Reshaping a nanobody against an ErfK/YbiS/YcfS/YnhG family protein

Let us begin with a tryptophan. It lay on a strand of our target, an ErfK/YbiS/YcfS/YnhG family protein, with side chains of the starting nanobody gathered around it. All the structures and outcomes here were computed rather than measured, and real binding may differ.

The target sequence: MQARLKQIGWFSGEVTSFYGTRTTTAISGFQRKRGFPVTGVADQRTYDRLLSMTRPPTQDELNNVTPQPPATSPGTAKWDADPRCLTGRVICISKTTRSLTWVIDGTAQYSMDVRFGSEAEPTREGVFSITWKKVDVISNLYGSAMPYSMFFSGGQAIHYSADFAANGYNGSSHGCVNVRNMTLLKQLYNTAPVGTKVVVHW

The starting nanobody: EVQLVESGGGLVQPGRSLTLSCAASGFTVENVLMGWYRQAPGKQRELVAAIIDDEPQYADSVKGRFTISRDNAKNSIYLQMNSLRPEDTALYYCAAALELWNGDWYWGQGTQVTVSS

A model of the two together, with the target as the first chain:
Amino acid sequence: MQARLKQIGWFSGEVTSFYGTRTTTAISGFQRKRGFPVTGVADQRTYDRLLSMTRPPTQDELNNVTPQPPATSPGTAKWDADPRCLTGRVICISKTTRSLTWVIDGTAQYSMDVRFGSEAEPTREGVFSITWKKVDVISNLYGSAMPYSMFFSGGQAIHYSADFAANGYNGSSHGCVNVRNMTLLKQLYNTAPVGTKVVVHW
Amino acid sequence: EVQLVESGGGLVQPGRSLTLSCAASGFTVENVLMGWYRQAPGKQRELVAAIIDDEPQYADSVKGRFTISRDNAKNSIYLQMNSLRPEDTALYYCAAALELWNGDWYWGQGTQVTVSS
Repeated sequence: MQARLKQIGWFSGEVTSFYGTRTTTAISGFQRKRGFPVTGVADQRTYDRLLSMTRPPTQDELNNVTPQPPATSPGTAKWDADPRCLTGRVICISKTTRSLTWVIDGTAQYSMDVRFGSEAEPTREGVFSITWKKVDVISNLYGSAMPYSMFFSGGQAIHYSADFAANGYNGSSHGCVNVRNMTLLKQLYNTAPVGTKVVVHW
Repeated sequence: EVQLVESGGGLVQPGRSLTLSCAASGFTVENVLMGWYRQAPGKQRELVAAIIDDEPQYADSVKGRFTISRDNAKNSIYLQMNSLRPEDTALYYCAAALELWNGDWYWGQGTQVTVSS
């Protein structure tokens, strides 16, 4: 239970056999997000939903061992079309392919790998616009560098992540769209003005 | 309770000027990402301008005509709109993102701007 809740960001701390306040708090948050009765108790519907959203824990996760380096290499992102991406200049972000594609009038220009927020701190989906851009932003909540930030949904931004470059998909953001290809991100940053349409979809 | 209240909309002739105000309550506007959006009938809501830390940025369609500003003493932001055009006709919304990392937008109710002869 705890290890699966940790996979999706509802639980923090060491995985134990102890069902305590941290576990109850994590279950309550997960239930609230699902619209379930918020009991803090892992009933069957809560458990089944958690299983459907997670993988079986590794031995390392069960024993609180630091995860191995990611098995995936930086790779070529793949474009998948969404109807909202077919007109105009659009930054199209697919949660399904985990890609960001620069699209002009329905024609893909280039794509890059992206990583998203966890289920507990998800990247918002929908149609947005770039609101504000800066090369050198530091997160006021976490103190983390956010190079080449392009904000699109309140405080969520597209930005370079050294953690994503190092760890790949063996991790998540806190809701931002992490990019690991600095060269393509700089090209996008210099091309996409404030007001550019951003679509985040499955 | 976080609230954003827009004012200053109205009917104006093309080429004229108008100033929108957004009074914030429930938070201090200093160091908060704030902005103006607009929505014309039948169109998607679109960004007009945004500001944080005295660093304003603008959509291309309004650059050189519109100016966003912040007054910390009045806990407000403003949009000075010069050289208004009929295509600037829209419902104008104030927005604030209280947490830069993962906060969502808080929205006002909007103020109508109509540019017509």

Numbering is sequential along each chain, with no antibody scheme, so every residue above 117 is the target's. That tryptophan, W132, met L33 from the binder's first loop, CDR1, and much of CDR2. Meanwhile CDR3 reached toward target R124, F151 and G155. Each step mutated the parent, meaning the best design so far.

1. We began with I52M+A97L+E99Y. Binder I52 had rested on target W132 and A97 on G154, while E99 only grazed G155. The predicted outcome was a greatly destabilized complex, and the parent stayed. The variant could not be placed reliably. Leucine may have been too bulky beside G154, though these mutations were not tested separately.

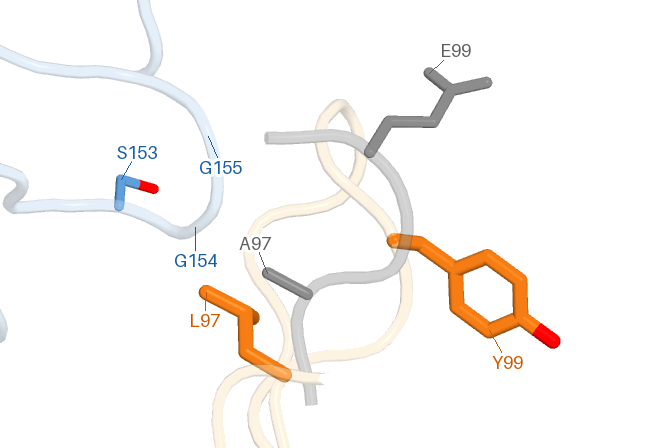
A97L and E99Y near target S153, G154 and G155, with old side chains in gray, new ones in orange and target residues in blue. In every panel, a dashed line is a polar contact in that particular model; a bond that most other predictions lack is treated as absent in the text.

2. Next came A50L+Q57G+L100S. Binder A50 had touched target W132, Q57 had contacted W132 and V194 and hydrogen-bonded to the K133 backbone, and L100 had leaned on F151. For predicted binding, the set was highly detrimental and was dropped. No dependable bound structure emerged. Crowding at W132 and the loss of useful side chains were both plausible causes.

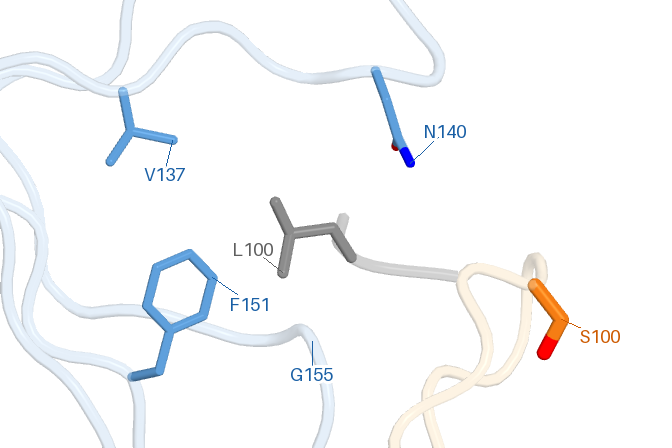
L100S, laid onto the parent's pose, near target V137, N140, F151 and G155.

3. E55V changed a CDR2 glutamate that had lain against target W132 and K134, with a backbone hydrogen bond to the former and a salt bridge to the latter. The target was predicted to associate far less readily with this variant, so the parent stayed. Its position became uncertain. Valine cannot pair with lysine, and its branching may also have disturbed the loop's backbone.

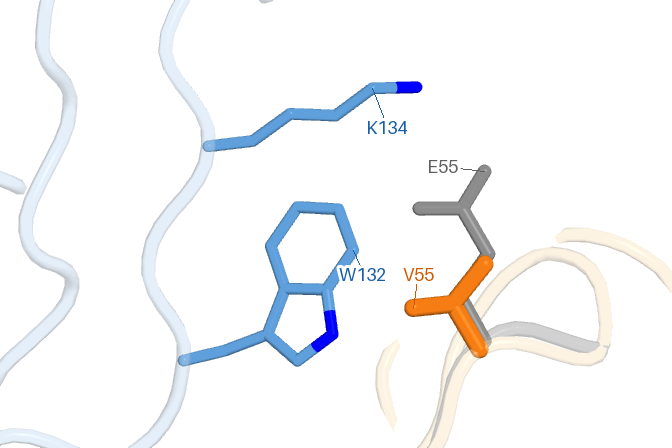
E55V beside target W132 and K134.

4. W105S replaced a CDR3 tryptophan that had covered target T131 and G154. The binder bearing it was predicted to engage about as tightly as the parent, which was retained. Serine hydrogen-bonded to the G154 backbone, and binder W101 gained contact with target H159 and C176, although D104 stopped packing against R124. The gains apparently offset the missing ring.

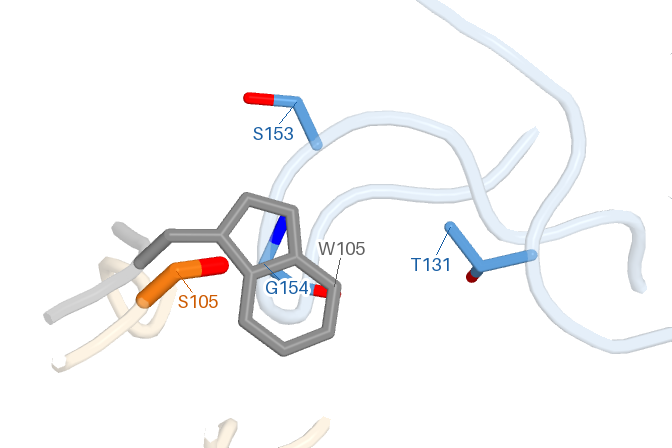
W105S beside target T131, S153 and G154.

5. L100W+N102G+G103S also lay in CDR3. Binder L100 had touched target F151, N102 had hydrogen-bonded to R124, Q156 and H174, and G103 to R124 and G155. By the model's reckoning, the variant was about as good a binder as the parent and did not replace it. W100 found no lasting contact and G102 lost the Q156 and H174 bonds, but the backbone bonds to R124 and G155 survived. Perhaps this stretch relied mostly on its main chain.

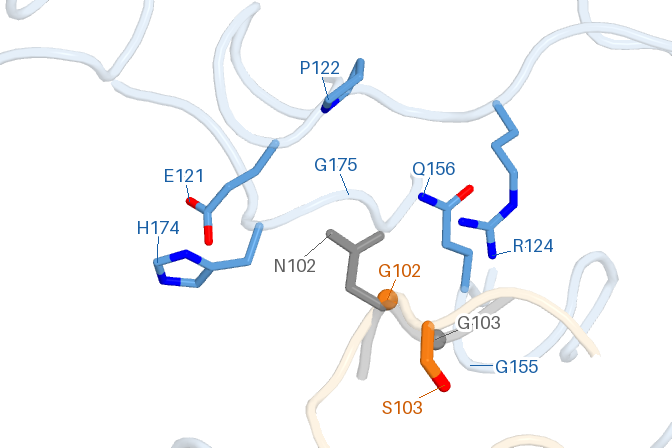
N102G and G103S near target R124, G155, Q156 and H174.

6. I52F altered the CDR2 isoleucine lying against target W132. With this mutation present, the binder's hold was expected to tighten, and the variant became the parent. Phenylalanine met the same tryptophan and added no new partner. Its flat aromatic ring probably fitted the broad indole better than a branched aliphatic chain had.

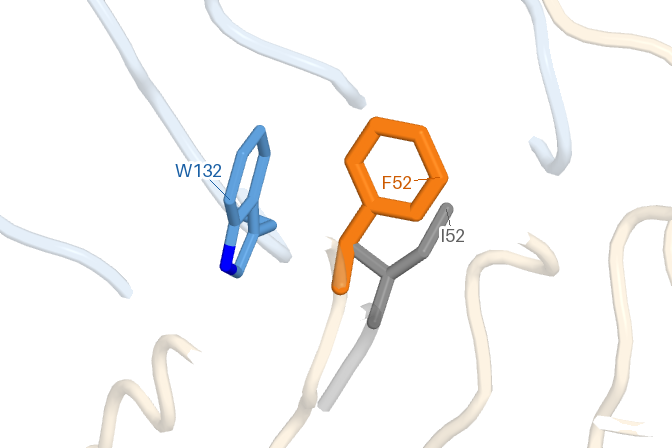
I52F beside target W132.

7. Then came I51L+G103T+D104H. Binder I51 had only brushed target W132, G103 had made backbone bonds to R124 and G155, and D104 had formed a salt bridge with R124. The computed outcome was a less stable complex, and the mutations were discarded. The salt bridge and the G155 bond disappeared, as did the bonds from binder N102 to R124 and Q156. Erosion of this polar network was the likely cost.

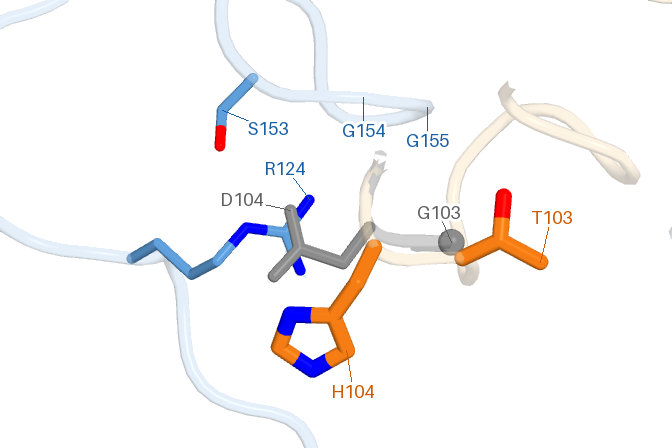
G103T and D104H near target R124, S153, G154 and G155.

8. E99S+L100F+W101G changed consecutive CDR3 residues. In this parent, E99 touched target L141, and L100 touched N140 and F151. W101 spread over S139, Y142, S144, M146, H174 and C176, with a backbone bond to G155. For predicted binding the set was beneficial, and it was carried forward with I52F. F100 now nestled against V137, S139, M146 and F151 and made backbone bonds to S139 and N140, while S99 and G101 kept hold of L141 and G155. Removing the tryptophan may have let phenylalanine settle in, though no single mutation could be credited.

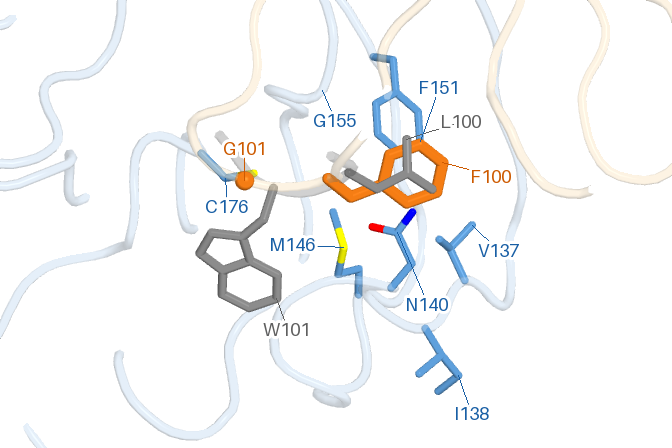
W101G and L100F near target V137, N140, M146, F151 and G155.

9. In N31Y+L98H+G103Q, binder N31 had skimmed target N140, L98 had made a backbone bond to it, and G103 had bonded to R124 and G155. The variant was predicted to associate less readily than the parent and was set aside. Yet all those interactions persisted, and others appeared, including bonds to target Q156. The contacts did not explain this result.

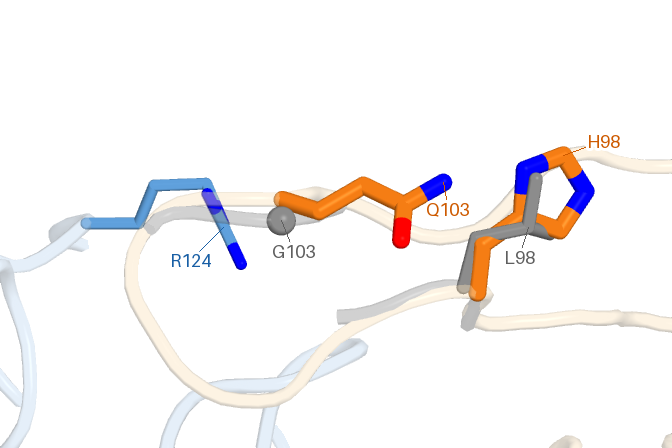
G103Q and L98H, shown with target R124.

10. Y58K changed a CDR2 tyrosine that had scarcely reached target V194. The binder bearing it was modelled as engaging about as tightly as the parent, which stayed. Lysine was equally marginal there, suggesting that this side chain contributed little to the interface.

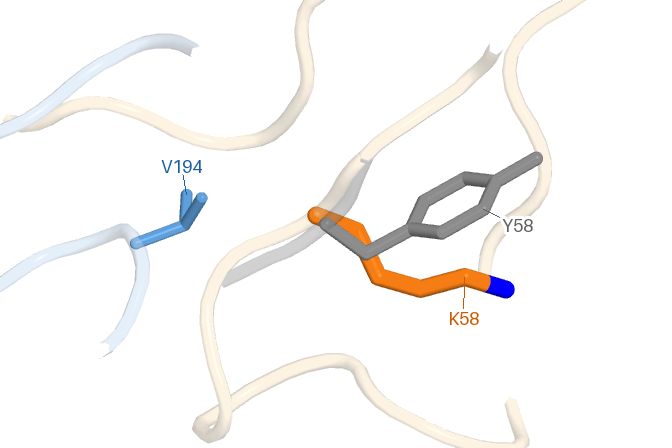
Y58K near target V194.

11. F52Y added a hydroxyl to the binder ring resting on target W132. By the model's reckoning, this was about as good a binder as the parent, and phenylalanine was kept. Tyrosine lay against the same tryptophan, and binder F100 gained packing on target N140. The ring seemed to be what counted, with the hydroxyl merely tolerated.

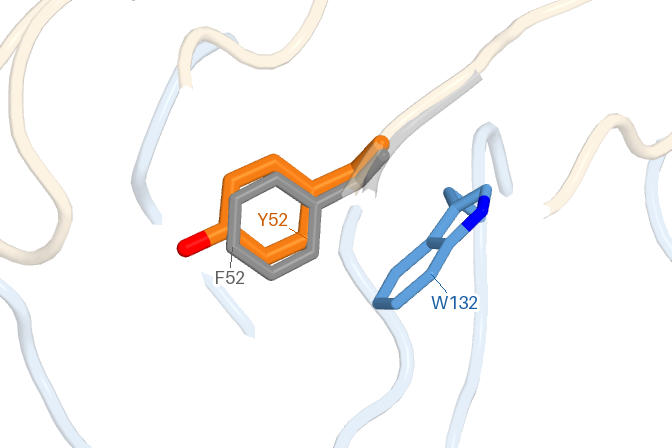
F52Y beside target W132.

12. Next was Q57Y+Y58V+D104H. Binder Q57 had touched target W132 and V194 and bonded to the K133 backbone, Y58 had grazed V194, and D104 had paired with R124. With these mutations, the hold was expected to loosen greatly, and the parent stayed. The model found no convincing placement. Losing both the glutamine's hydrogen bond and the aspartate's charge may have weakened separate anchors at once.

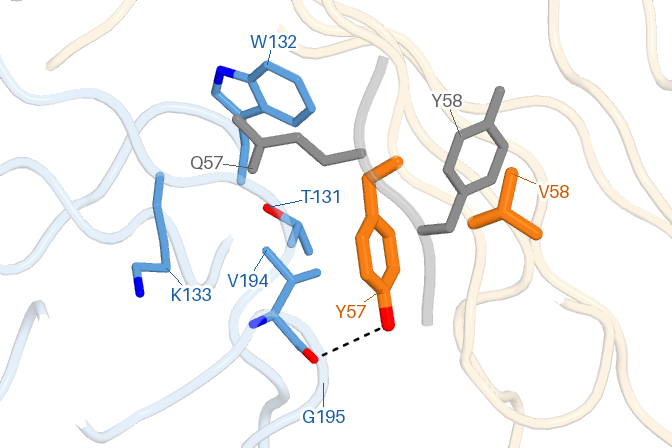
Q57Y and Y58V near target W132, K133 and V194.

13. A50V+F100Y+D104E enlarged each side chain a little. Binder A50 had faced target W132, F100 had filled the patch around M146 and F151, and D104 had paired with R124. The predicted outcome was severe destabilization, so nothing was kept. Without a trustworthy structure, we could only guess that valine crowded W132, the hydroxyl suited a greasy patch poorly, or the longer acid misaligned the salt bridge.

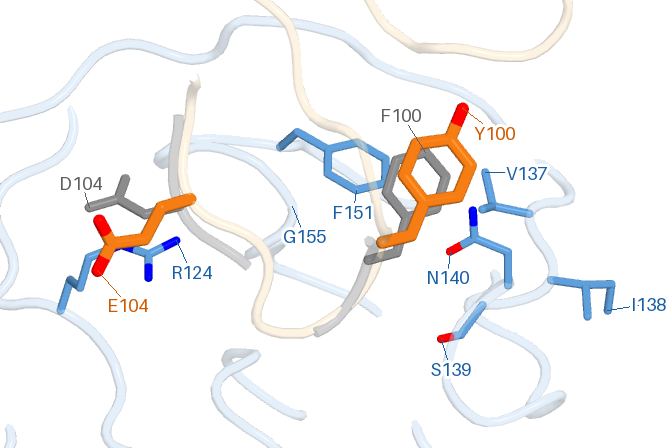
F100Y and D104E near target R124, V137, S139, N140 and F151.

14. F52I+S99E+G101W restored starting residues, leaving L100F as the only difference from the original. Binder F52 had contacted target W132, S99 had touched L141, and G101 had bonded to G155. For predicted binding this was strongly detrimental, and the parent remained. I52 still reached W132, but E99 and W101 made no consistent contact. Binder A50 lost W132, D53 its salt bridge to K134, and L98 its bond to N140. Possibly F100 and W101 competed for the same space, so that phenylalanine needed a small neighbour.

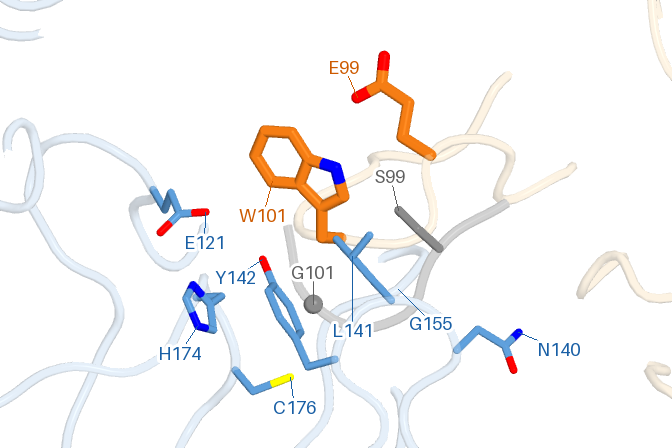
G101W and S99E near target L141, Y142, G155 and H174.

15. L33K+E55Y+F100N involved every CDR. Binder L33 had spanned target W132 and F151, E55 had paired with K134, and F100 had lain against V137, S139, M146 and F151. The variant was predicted to associate far less readily than the parent and was dropped. It had no reliable binding geometry. Polar side chains on hydrophobic surfaces and the loss of the glutamate could each have contributed.

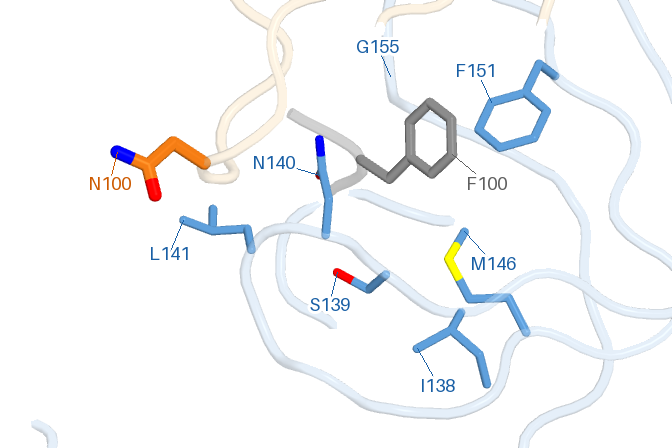
F100N, laid onto the parent's pose, near target S139, N140, M146 and F151.

16. A97Q lengthened the CDR3 alanine that had sat against target G154. The binder bearing it was predicted to engage far less tightly than the parent, which stayed. Glutamine hydrogen-bonded to the G154 backbone and touched G155, but binder L33 lost target F151, D53 lost its salt bridge to K134, and F100 stopped packing against S139. The larger side chain probably shifted the binder, gaining local contacts at the expense of the wider fit.

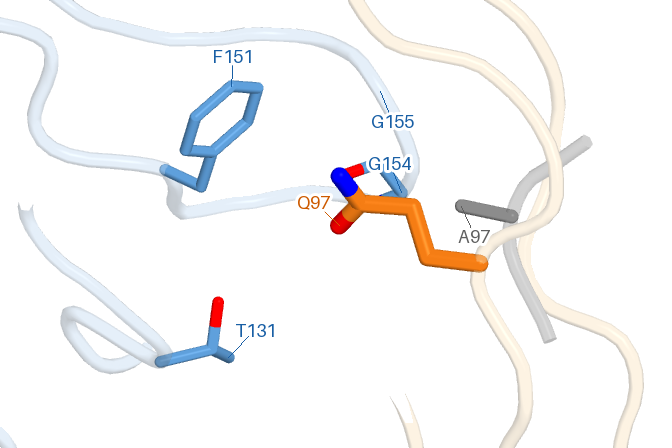
A97Q near target T131, F151, G154 and G155.

The best design overall came from step 8 and carried I52F+E99S+L100F+W101G. It was predicted to bind far better than the starting nanobody, with a confidently modelled interface.

Its sequence: EVQLVESGGGLVQPGRSLTLSCAASGFTVENVLMGWYRQAPGKQRELVAAIFDDEPQYADSVKGRFTISRDNAKNSIYLQMNSLRPEDTALYYCAAALSFGNGDWYWGQGTQVTVSS

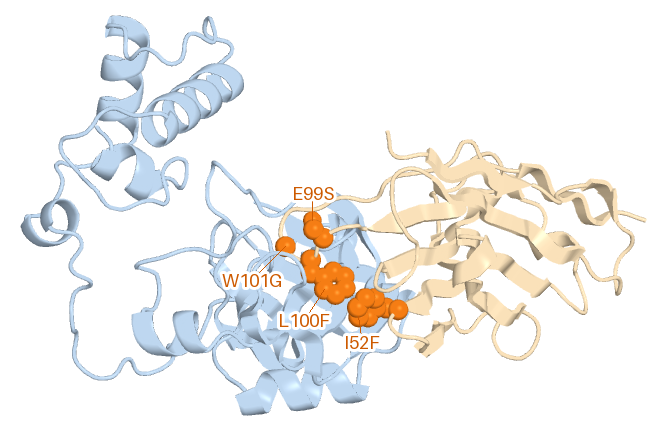
The whole final complex, with the target in pale blue, the binder in pale orange and side chains that differ from the start as orange spheres.

So what did this target want from a binder? Against target W132, the predictions favored an aromatic ring at binder position 52, either phenylalanine or tyrosine, alongside L33, A50 and Q57. On the hydrophobic patch formed by target V137, M146 and F151, they favored phenylalanine at 100 together with small neighbours, S99 and G101.

Around these surfaces, the favored design met positive charges with acids: binder D53 and E55 at target K134, and D104 at R124. Its CDR3 backbone supplied hydrogen bonds to target R124, S139, N140, G155 and H174. Binder positions 58 and 105 each tolerated the lone substitution tried there.

The clearest things to avoid, by these predictions, were trading the acid at 55 for valine and the small alanine at 97 for glutamine. More tentatively, since the mutations came in groups, they argued against enlarging A50, replacing Q57 or D104, and placing tryptophan at 101 beside F100.